The target is a pyridoxamine 5'-phosphate oxidase family protein from Haloarculaceae, or possibly one domain of it: MRELSDEAVVEILTENGIGVLALSSPTGNPYPIPVAFGYDPASDSLAFHLSESDGSRKHRALRADANVGFTVYEETEPRSVWRSVIVTGTLVETTYSDVEPALASLASNTQFAPNPVSWDDTSTTTPYELRIDDWSGREFRVG

The starting design, a 93-residue minibinder, is the first lead: GLYVSYVIILNTTRQRLQSRRPFYYDVDSVAEATRRAADDGVRELRELKGIKRYSYVGEPRTRTQNGVVHYAFDIRDQNGTEYLIIIATKRIN

Here is the predicted structure of the unmutated complex.
Amino acid sequence: MRELSDEAVVEILTENGIGVLALSSPTGNPYPIPVAFGYDPASDSLAFHLSESDGSRKHRALRADANVGFTVYEETEPRSVWRSVIVTGTLVETTYSDVEPALASLASNTQFAPNPVSWDDTSTTTPYELRIDDWSGREFRVG
Amino acid sequence: GLYVSYVIILNTTRQRLQSRRPFYYDVDSVAEATRRAADDGVRELRELKGIKRYSYVGEPRTRTQNGVVHYAFDIRDQNGTEYLIIIATKRIN
């Protein structure tokens, strides 16, 4: 297992659209949720489109602690190379116009895959940006 | 050649997703595919929401990233509701 360059991390974030957001809960238990995401390297913007419903576990977790983890992994070469990225930072509510380029990447990267985020007309959906504190990438190669 | 345009339409007044879908085009350029996706996306939005009149708000934005052309613009309907349309167009191999 080896550490990836920043350029490789950027490639992984730019070419993928599904990952796992790890939230803190008020009780201290981790709360991981699958999410659709987009990343724009030009503005260094990592954005999520999350539904907001009062009383949801996700919503309560973010109110209690905006510090989050985020991970994405990919099978770069089938059955022989896997790469992963871990990002840490603060999840902040934003506007669609502020993260528009990242949402364009989300659109291109998640179009035909099942979207783990629920989309409906009865909930407000709010864009969030992960203000990146740190990231790391790793590669695992077999053979 | 064959292109796909991924279109997201957001109601920015009410902070809601209005639609998210692909369009496929066999056209001569990514610019033509993008233009058609913009027209088709707005047409579907108008049918969905009963929009009689609309205007563009501000200027369109475009950039190319990793062979994907991003194009975004805003419209406002007769009731003052604003929508953001985001299109990502690429050639299918």

The site centers on a largely helical stretch of the target from Tyr96 to Ser108, where acidic Glu100 lies near nonpolar Leu103, Ala104 and Ala107. The binder lays its strands across this surface and reaches neighboring target residues, including Asp40, Trp119 and Thr125. All structures and outcomes here are computed rather than measured, so every statement about binding is a prediction.

## Variant 1: Arg61Met

Binder Arg61, on strand 4, forms a salt bridge with target Glu100. With methionine in its place, predicted binding is far weaker, and the replacement is dropped. The variant has no reliable modeled placement. Losing the charge pair may contribute, though this does not establish that the position needs a charge.

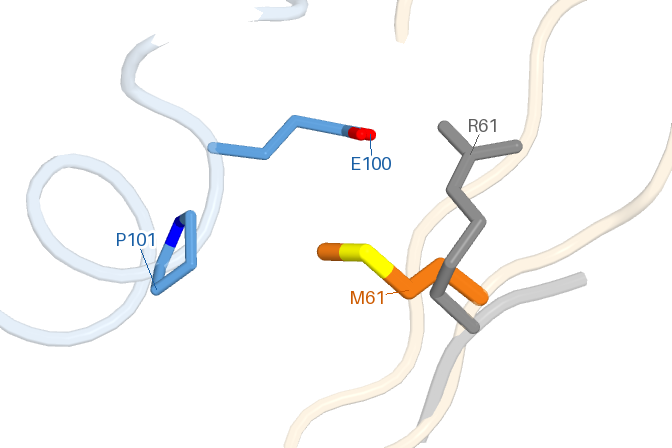
Arg61Met beside target Glu100 and Pro101, with the old side chain gray, the new one orange and target residues blue. Dashes in these pictures mark polar contacts in a single prediction; the text counts only contacts that most of the models share.

## Variant 2: Ile86Leu

On binder strand 6, Ile86 rests against target Glu100, Leu103 and Ala104. The leucine variant is a poorer predicted binder, so isoleucine stays. The modeled complex is uncertain, but since the two residues are equal in size, the position of the side-chain branch probably matters against this helix.

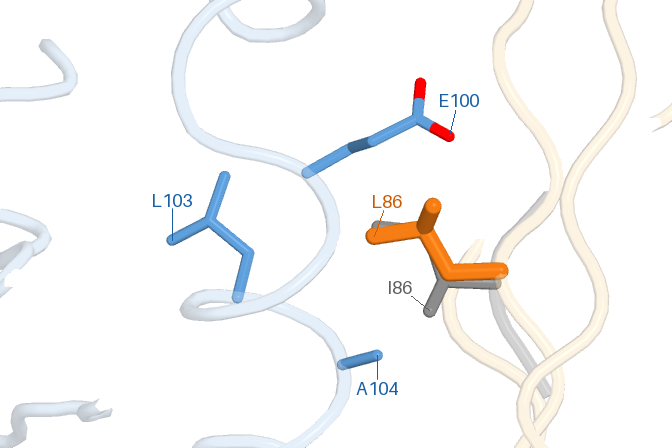
Ile86Leu with target Glu100, Leu103 and Ala104.

## Variant 3: Leu10Ser

Leu10, on binder strand 1, lies against target Tyr96. Serine here is expected to reduce affinity and is not kept. No dependable arrangement emerges; a small polar group may be a poor partner for the aromatic ring.

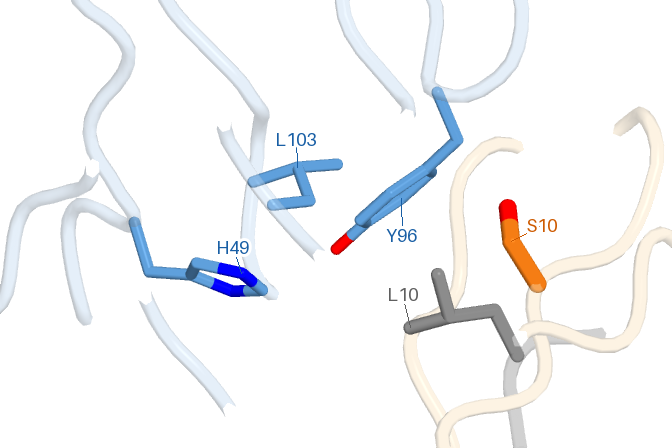
Leu10Ser near target His49, Tyr96 and Leu103.

## Variant 4: Arg20Lys

Binder Arg20, on strand 2, hydrogen-bonds to the backbone and side chain of target Thr110 and touches Trp119. Predicted binding is about the same with lysine, and the current lead stands. Lysine loses the backbone bond but retains the other interactions, suggesting that this bond adds little.

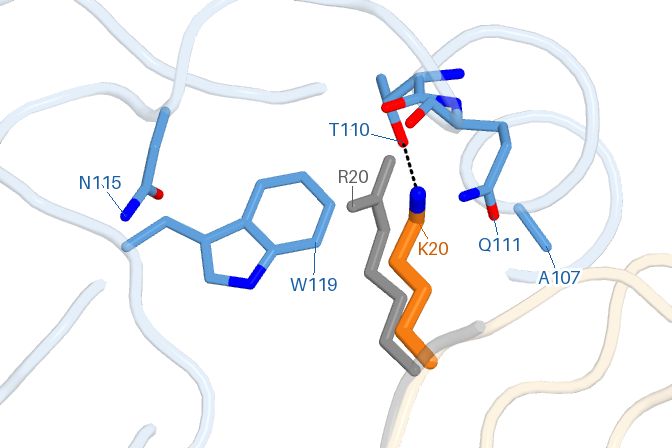
Arg20Lys among target Thr110, Gln111 and Trp119.

## Variant 5: Lys90Arg

Lys90, on binder strand 6, has no consistent contact with the target. Arginine is expected to leave affinity essentially unchanged and is not adopted. It only grazes target Gln111, probably too lightly to matter.

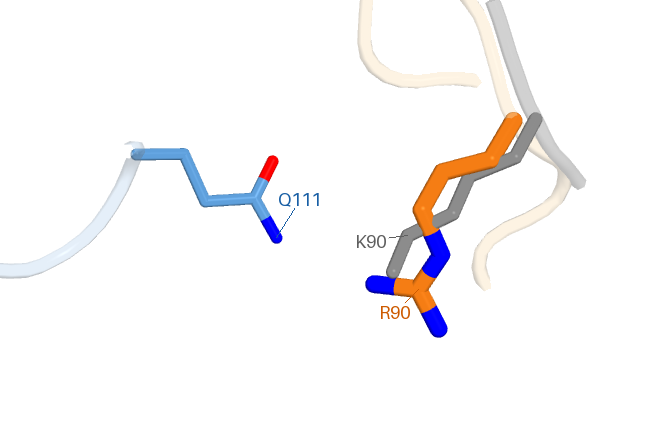
Lys90Arg near target Gln111.

## Variant 6: Gln65Tyr, His70Val and Ile86His

Binder Gln65, on strand 4, touches target Pro41 and hydrogen-bonds to Ser105. Binder His70, on strand 5, meets target Ala104, as does binder Ile86. Replacing all three gives a far poorer predicted binder, and none is retained. Its contacts cannot be assigned with confidence. Polar histidine may be unwelcome in the snug space at 86, but the individual effects are not separated.

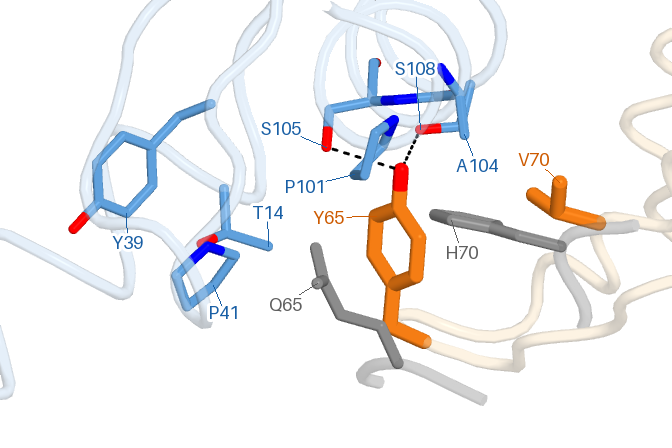
Gln65Tyr and His70Val with target Pro41, Ala104 and Ser105.

## Variant 7: Tyr6Asn

Tyr6, on binder strand 1, contacts target Ala107, Ser108 and Gln111. Predicted binding is stronger with asparagine, and this variant becomes the current lead. The new residue touches only target Ala107, so the contacts do not explain the gain. Perhaps the bulky ring crowds the end of the helix.

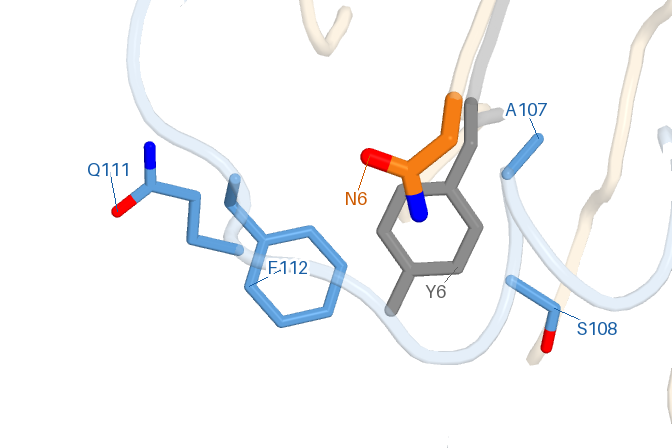
Tyr6Asn beside target Ala107, Ser108 and Gln111.

## Variant 8: Arg20Leu

In the current lead, binder Arg20 hydrogen-bonds to the backbone of target Thr110 and Gln111, while its own backbone bonds to target Asn115. Leucine is expected to enhance affinity and is carried forward.

Leucine itself merely brushes target Val117. Elsewhere, binder Asn6 gains a hydrogen bond to the target Ala107 backbone, and binder Arg16 and Leu84 reach target Thr124 and Glu100, respectively. Binder Gln15 loses its backbone bond with target Thr125. The benefit may come from the interface settling differently.

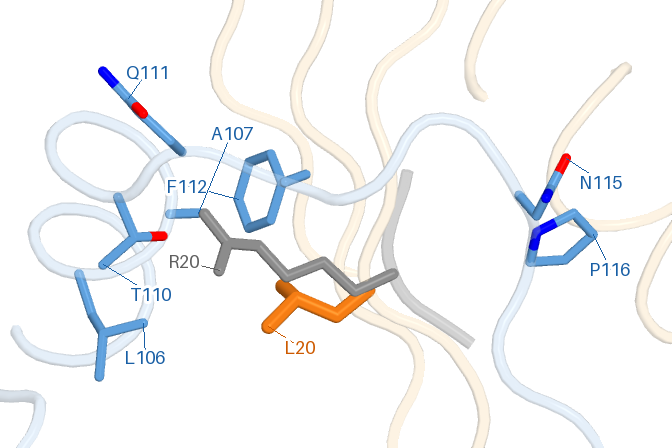
Arg20Leu near target Thr110, Gln111 and Asn115.

## Variant 9: Leu48Val, Arg61Lys and Arg63Glu

Leu48, on binder helix 1, touches target Trp119, while binder Arg61 and Arg63 form salt bridges with target Glu100 and Asp40, respectively. With all three replaced, predicted binding is much weaker, and the current lead is retained. No trustworthy complex results. Glutamate at 63 could repel the acidic target residues, although either other replacement might contribute.

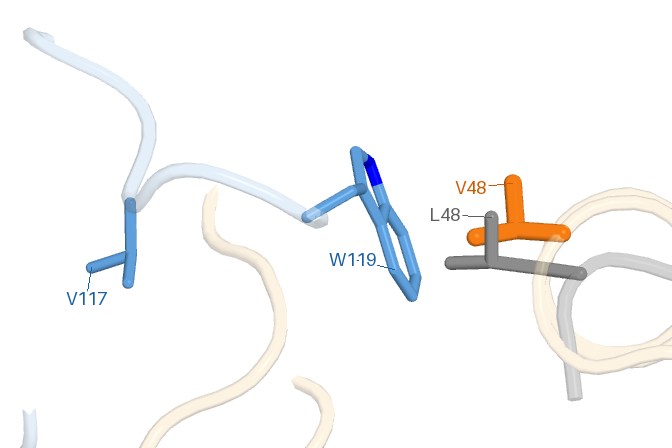
Leu48Val with target Val117 and Trp119.

## Variant 10: Ile86Leu

Leucine is now tried at 86 in a binder carrying Asn6 and Leu20, where isoleucine contacts target Glu100 and Ala104. The result is a far poorer predicted binder and is set aside. Its placement is again unresolved. A loss in both backgrounds supports a preference for isoleucine's shape.

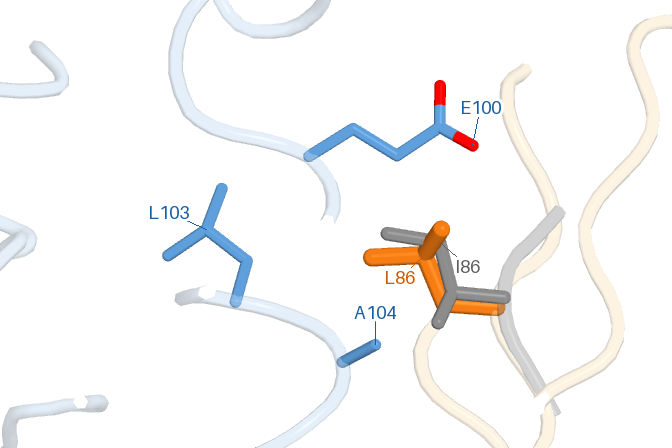
Ile86Leu against target Glu100, Leu103 and Ala104.

## Variant 11: Leu20Phe

Binder Leu20 makes only glancing contact with target Val117. Phenylalanine gives a better predicted binder, which takes over as the current lead. The ring settles against target Leu106, Ala107 and Phe112, and binder Arg63 gains a hydrogen bond to the target Pro101 backbone. A broad aromatic side chain seems to fill a nonpolar patch that arginine, lysine and leucine leave unused.

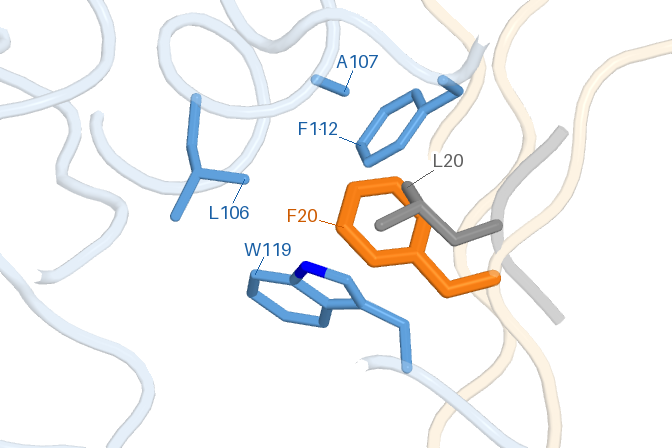
Leu20Phe among target Leu106, Ala107 and Phe112.

## Variant 12: His70Thr

Binder His70 sits against target Ala104. Threonine is expected to reduce affinity, so histidine remains. The Ala104 contact survives, and binder Pro22 reaches target Pro114. However, binder Asn6 and Phe20 lose their packing against target Ala107, and binder Gln65 loses its hydrogen bond to target Ser105. The smaller residue may let the sheet shift out of its close fit.

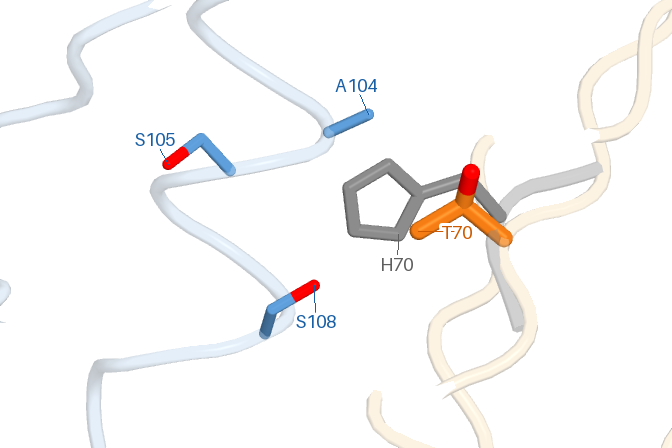
His70Thr beside target Ala104, Ser105 and Ser108.

## Variant 13: Leu10Lys

Binder Leu10 still leans on target Tyr96. Predicted binding is far weaker with lysine, which is discarded. There is no reliable structure to inspect, but together with the serine result, this suggests that the position disfavors polar or charged groups.

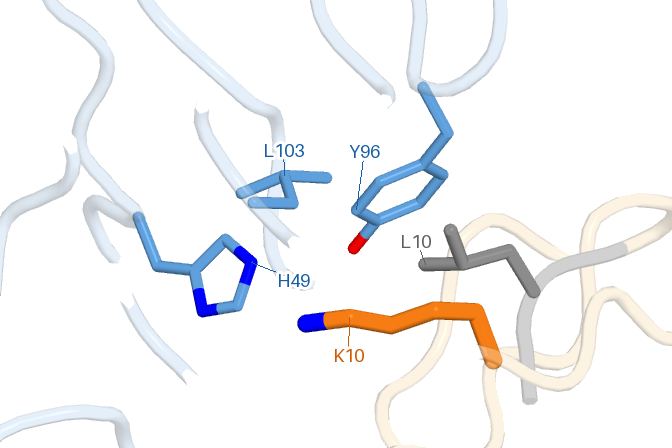
Leu10Lys with target His49, Tyr96 and Leu103.

## Variant 14: Val4Arg, Leu10Ala and Gln15Asn

On binder strand 1, Val4 has no lasting target contact and Leu10 meets target Tyr96. Binder Gln15, on strand 2, touches target Thr95 and hydrogen-bonds to the Tyr96 backbone. Together the replacements are expected to enhance affinity, and all three enter the current lead.

Binder Arg4 reaches target Gln111, and alanine at 10 preserves the Tyr96 contact. Binder Asn15 hydrogen-bonds to the backbone of target Thr94 and Tyr96 while touching Thr95 and Pro127. Binder Ile8 now meets target His49 and Leu103, and binder Arg16 meets target Thr126, though binder Ile86 leaves target Leu103. Shorter side chains may let the strands approach more closely, but no single replacement can take the credit.

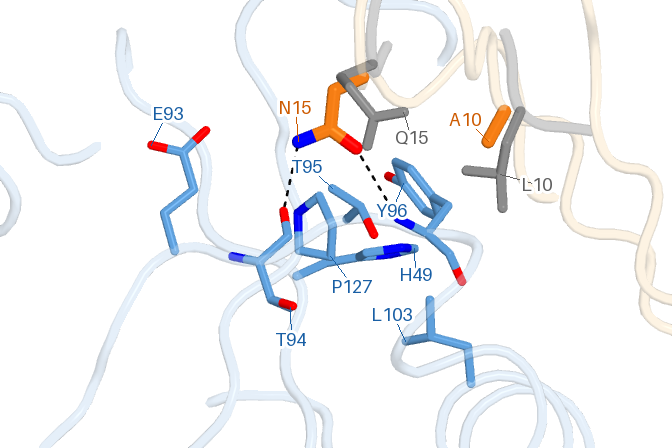
Gln15Asn and Leu10Ala near target Thr94, Thr95, Tyr96 and Pro127.

## Variant 15: Arg16Glu

Arg16, on binder strand 2, lies along target Thr124 and Thr126. Reversing its charge leaves predicted binding about the same, and arginine is kept. Glutamate touches only target Thr124. Charge probably matters little beside these neutral residues.

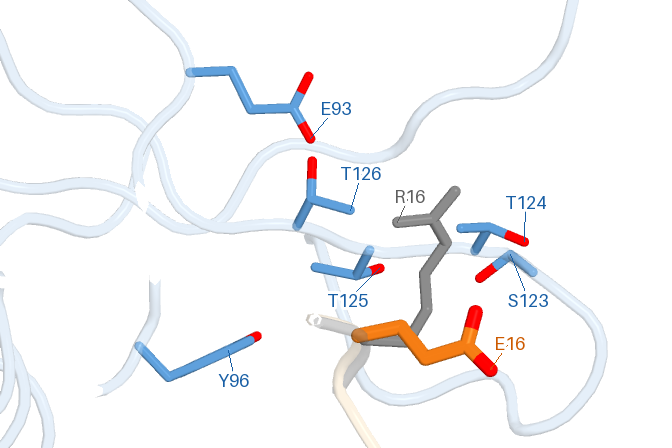
Arg16Glu alongside target Thr124, Thr125 and Thr126.

## Variant 16: Arg61Ala

Binder Arg61 still pairs with target Glu100. The alanine variant is a comparable predicted binder, so the current lead is unchanged. Alanine scarcely reaches Glu100, but binder Arg63 switches its salt bridge from target Asp40 to Glu100. Binder Asn66 also bonds to the target Thr14 backbone, binder Ile86 regains target Leu103, and binder Arg4 leaves target Gln111.

This rearrangement may compensate for the missing arginine. The contrast with methionine could reflect either the side chain or the different background.

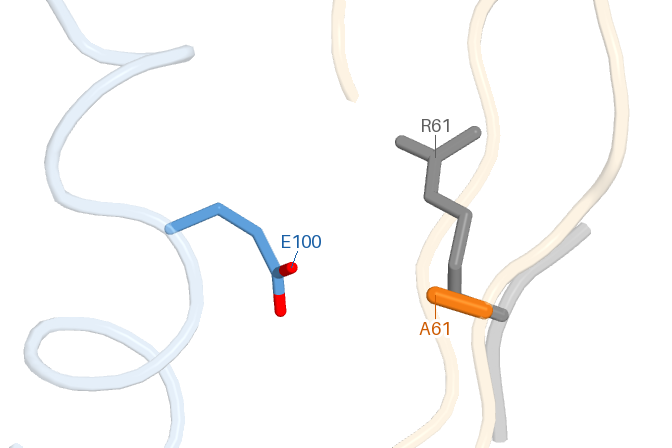
Arg61Ala opposite target Glu100.

## Variant 17: Asn15Leu

Binder Asn15 hydrogen-bonds to the target backbone at Thr94 and Tyr96 and contacts Thr95 and Pro127. Predicted binding is weaker with leucine, and asparagine stays. Leucine retains only the Thr95 contact. Binder Leu17 also loses its backbone bond with target Thr125, and binder Arg16 and Arg63 lose packing against target Thr126 and Pro101, respectively. The amide likely anchors this strand through bonds that a hydrocarbon cannot make.

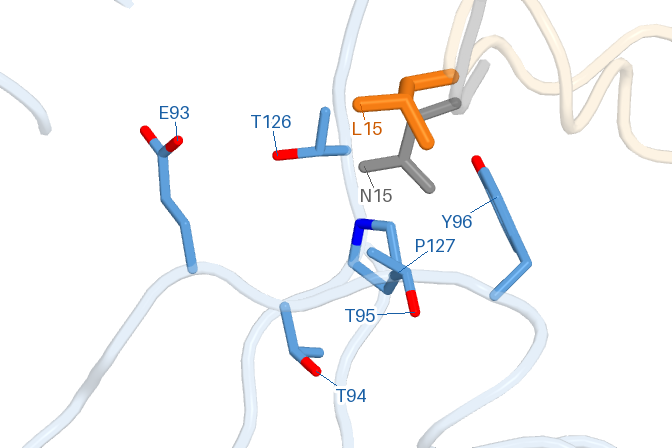
Asn15Leu with target Thr94, Thr95, Tyr96 and Pro127.

## What the predictions favor

The best design overall is variant 14, a far better predicted binder than the start, with a confidently modeled interface. It carries Val4Arg, Tyr6Asn, Leu10Ala, Gln15Asn and Arg20Phe: GLYRSNVIIANTTRNRLQSFRPFYYDVDSVAEATRRAADDGVRELRELKGIKRYSYVGEPRTRTQNGVVHYAFDIRDQNGTEYLIIIATKRIN

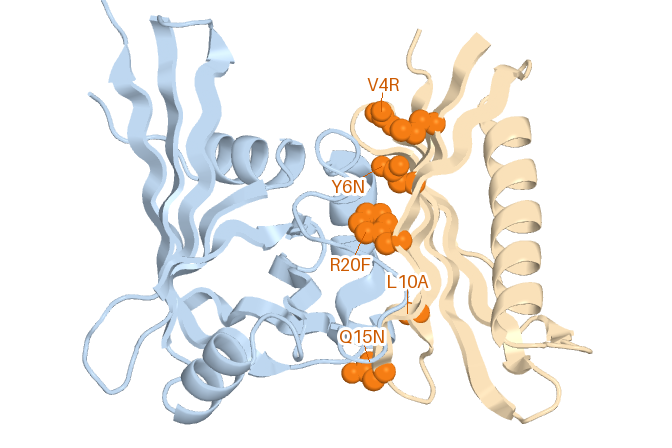
The final complex, with the target pale blue, the binder pale orange and side chains that differ from the start as orange spheres.

The predictions favor close nonpolar packing along the target's helical stretch. On the binder, that means phenylalanine at 20 against target Leu106 and Ala107, isoleucine at 86 against target Ala104, and a nonpolar residue at 10, where alanine suffices beside target Tyr96. Histidine is preferred to threonine at 70. Short amides suit binder positions 6 and 15, where they can hydrogen-bond to the target backbone. An arginine within reach of target Glu100 also appears useful, whether from binder position 61 or 63, while 16 and 90 tolerate the replacements tried.

The predictions argue against polar or charged residues at binder position 10, leucine at 15 or 86, and methionine at 61. More tentatively, they disfavor an acidic residue at 63 facing target Asp40.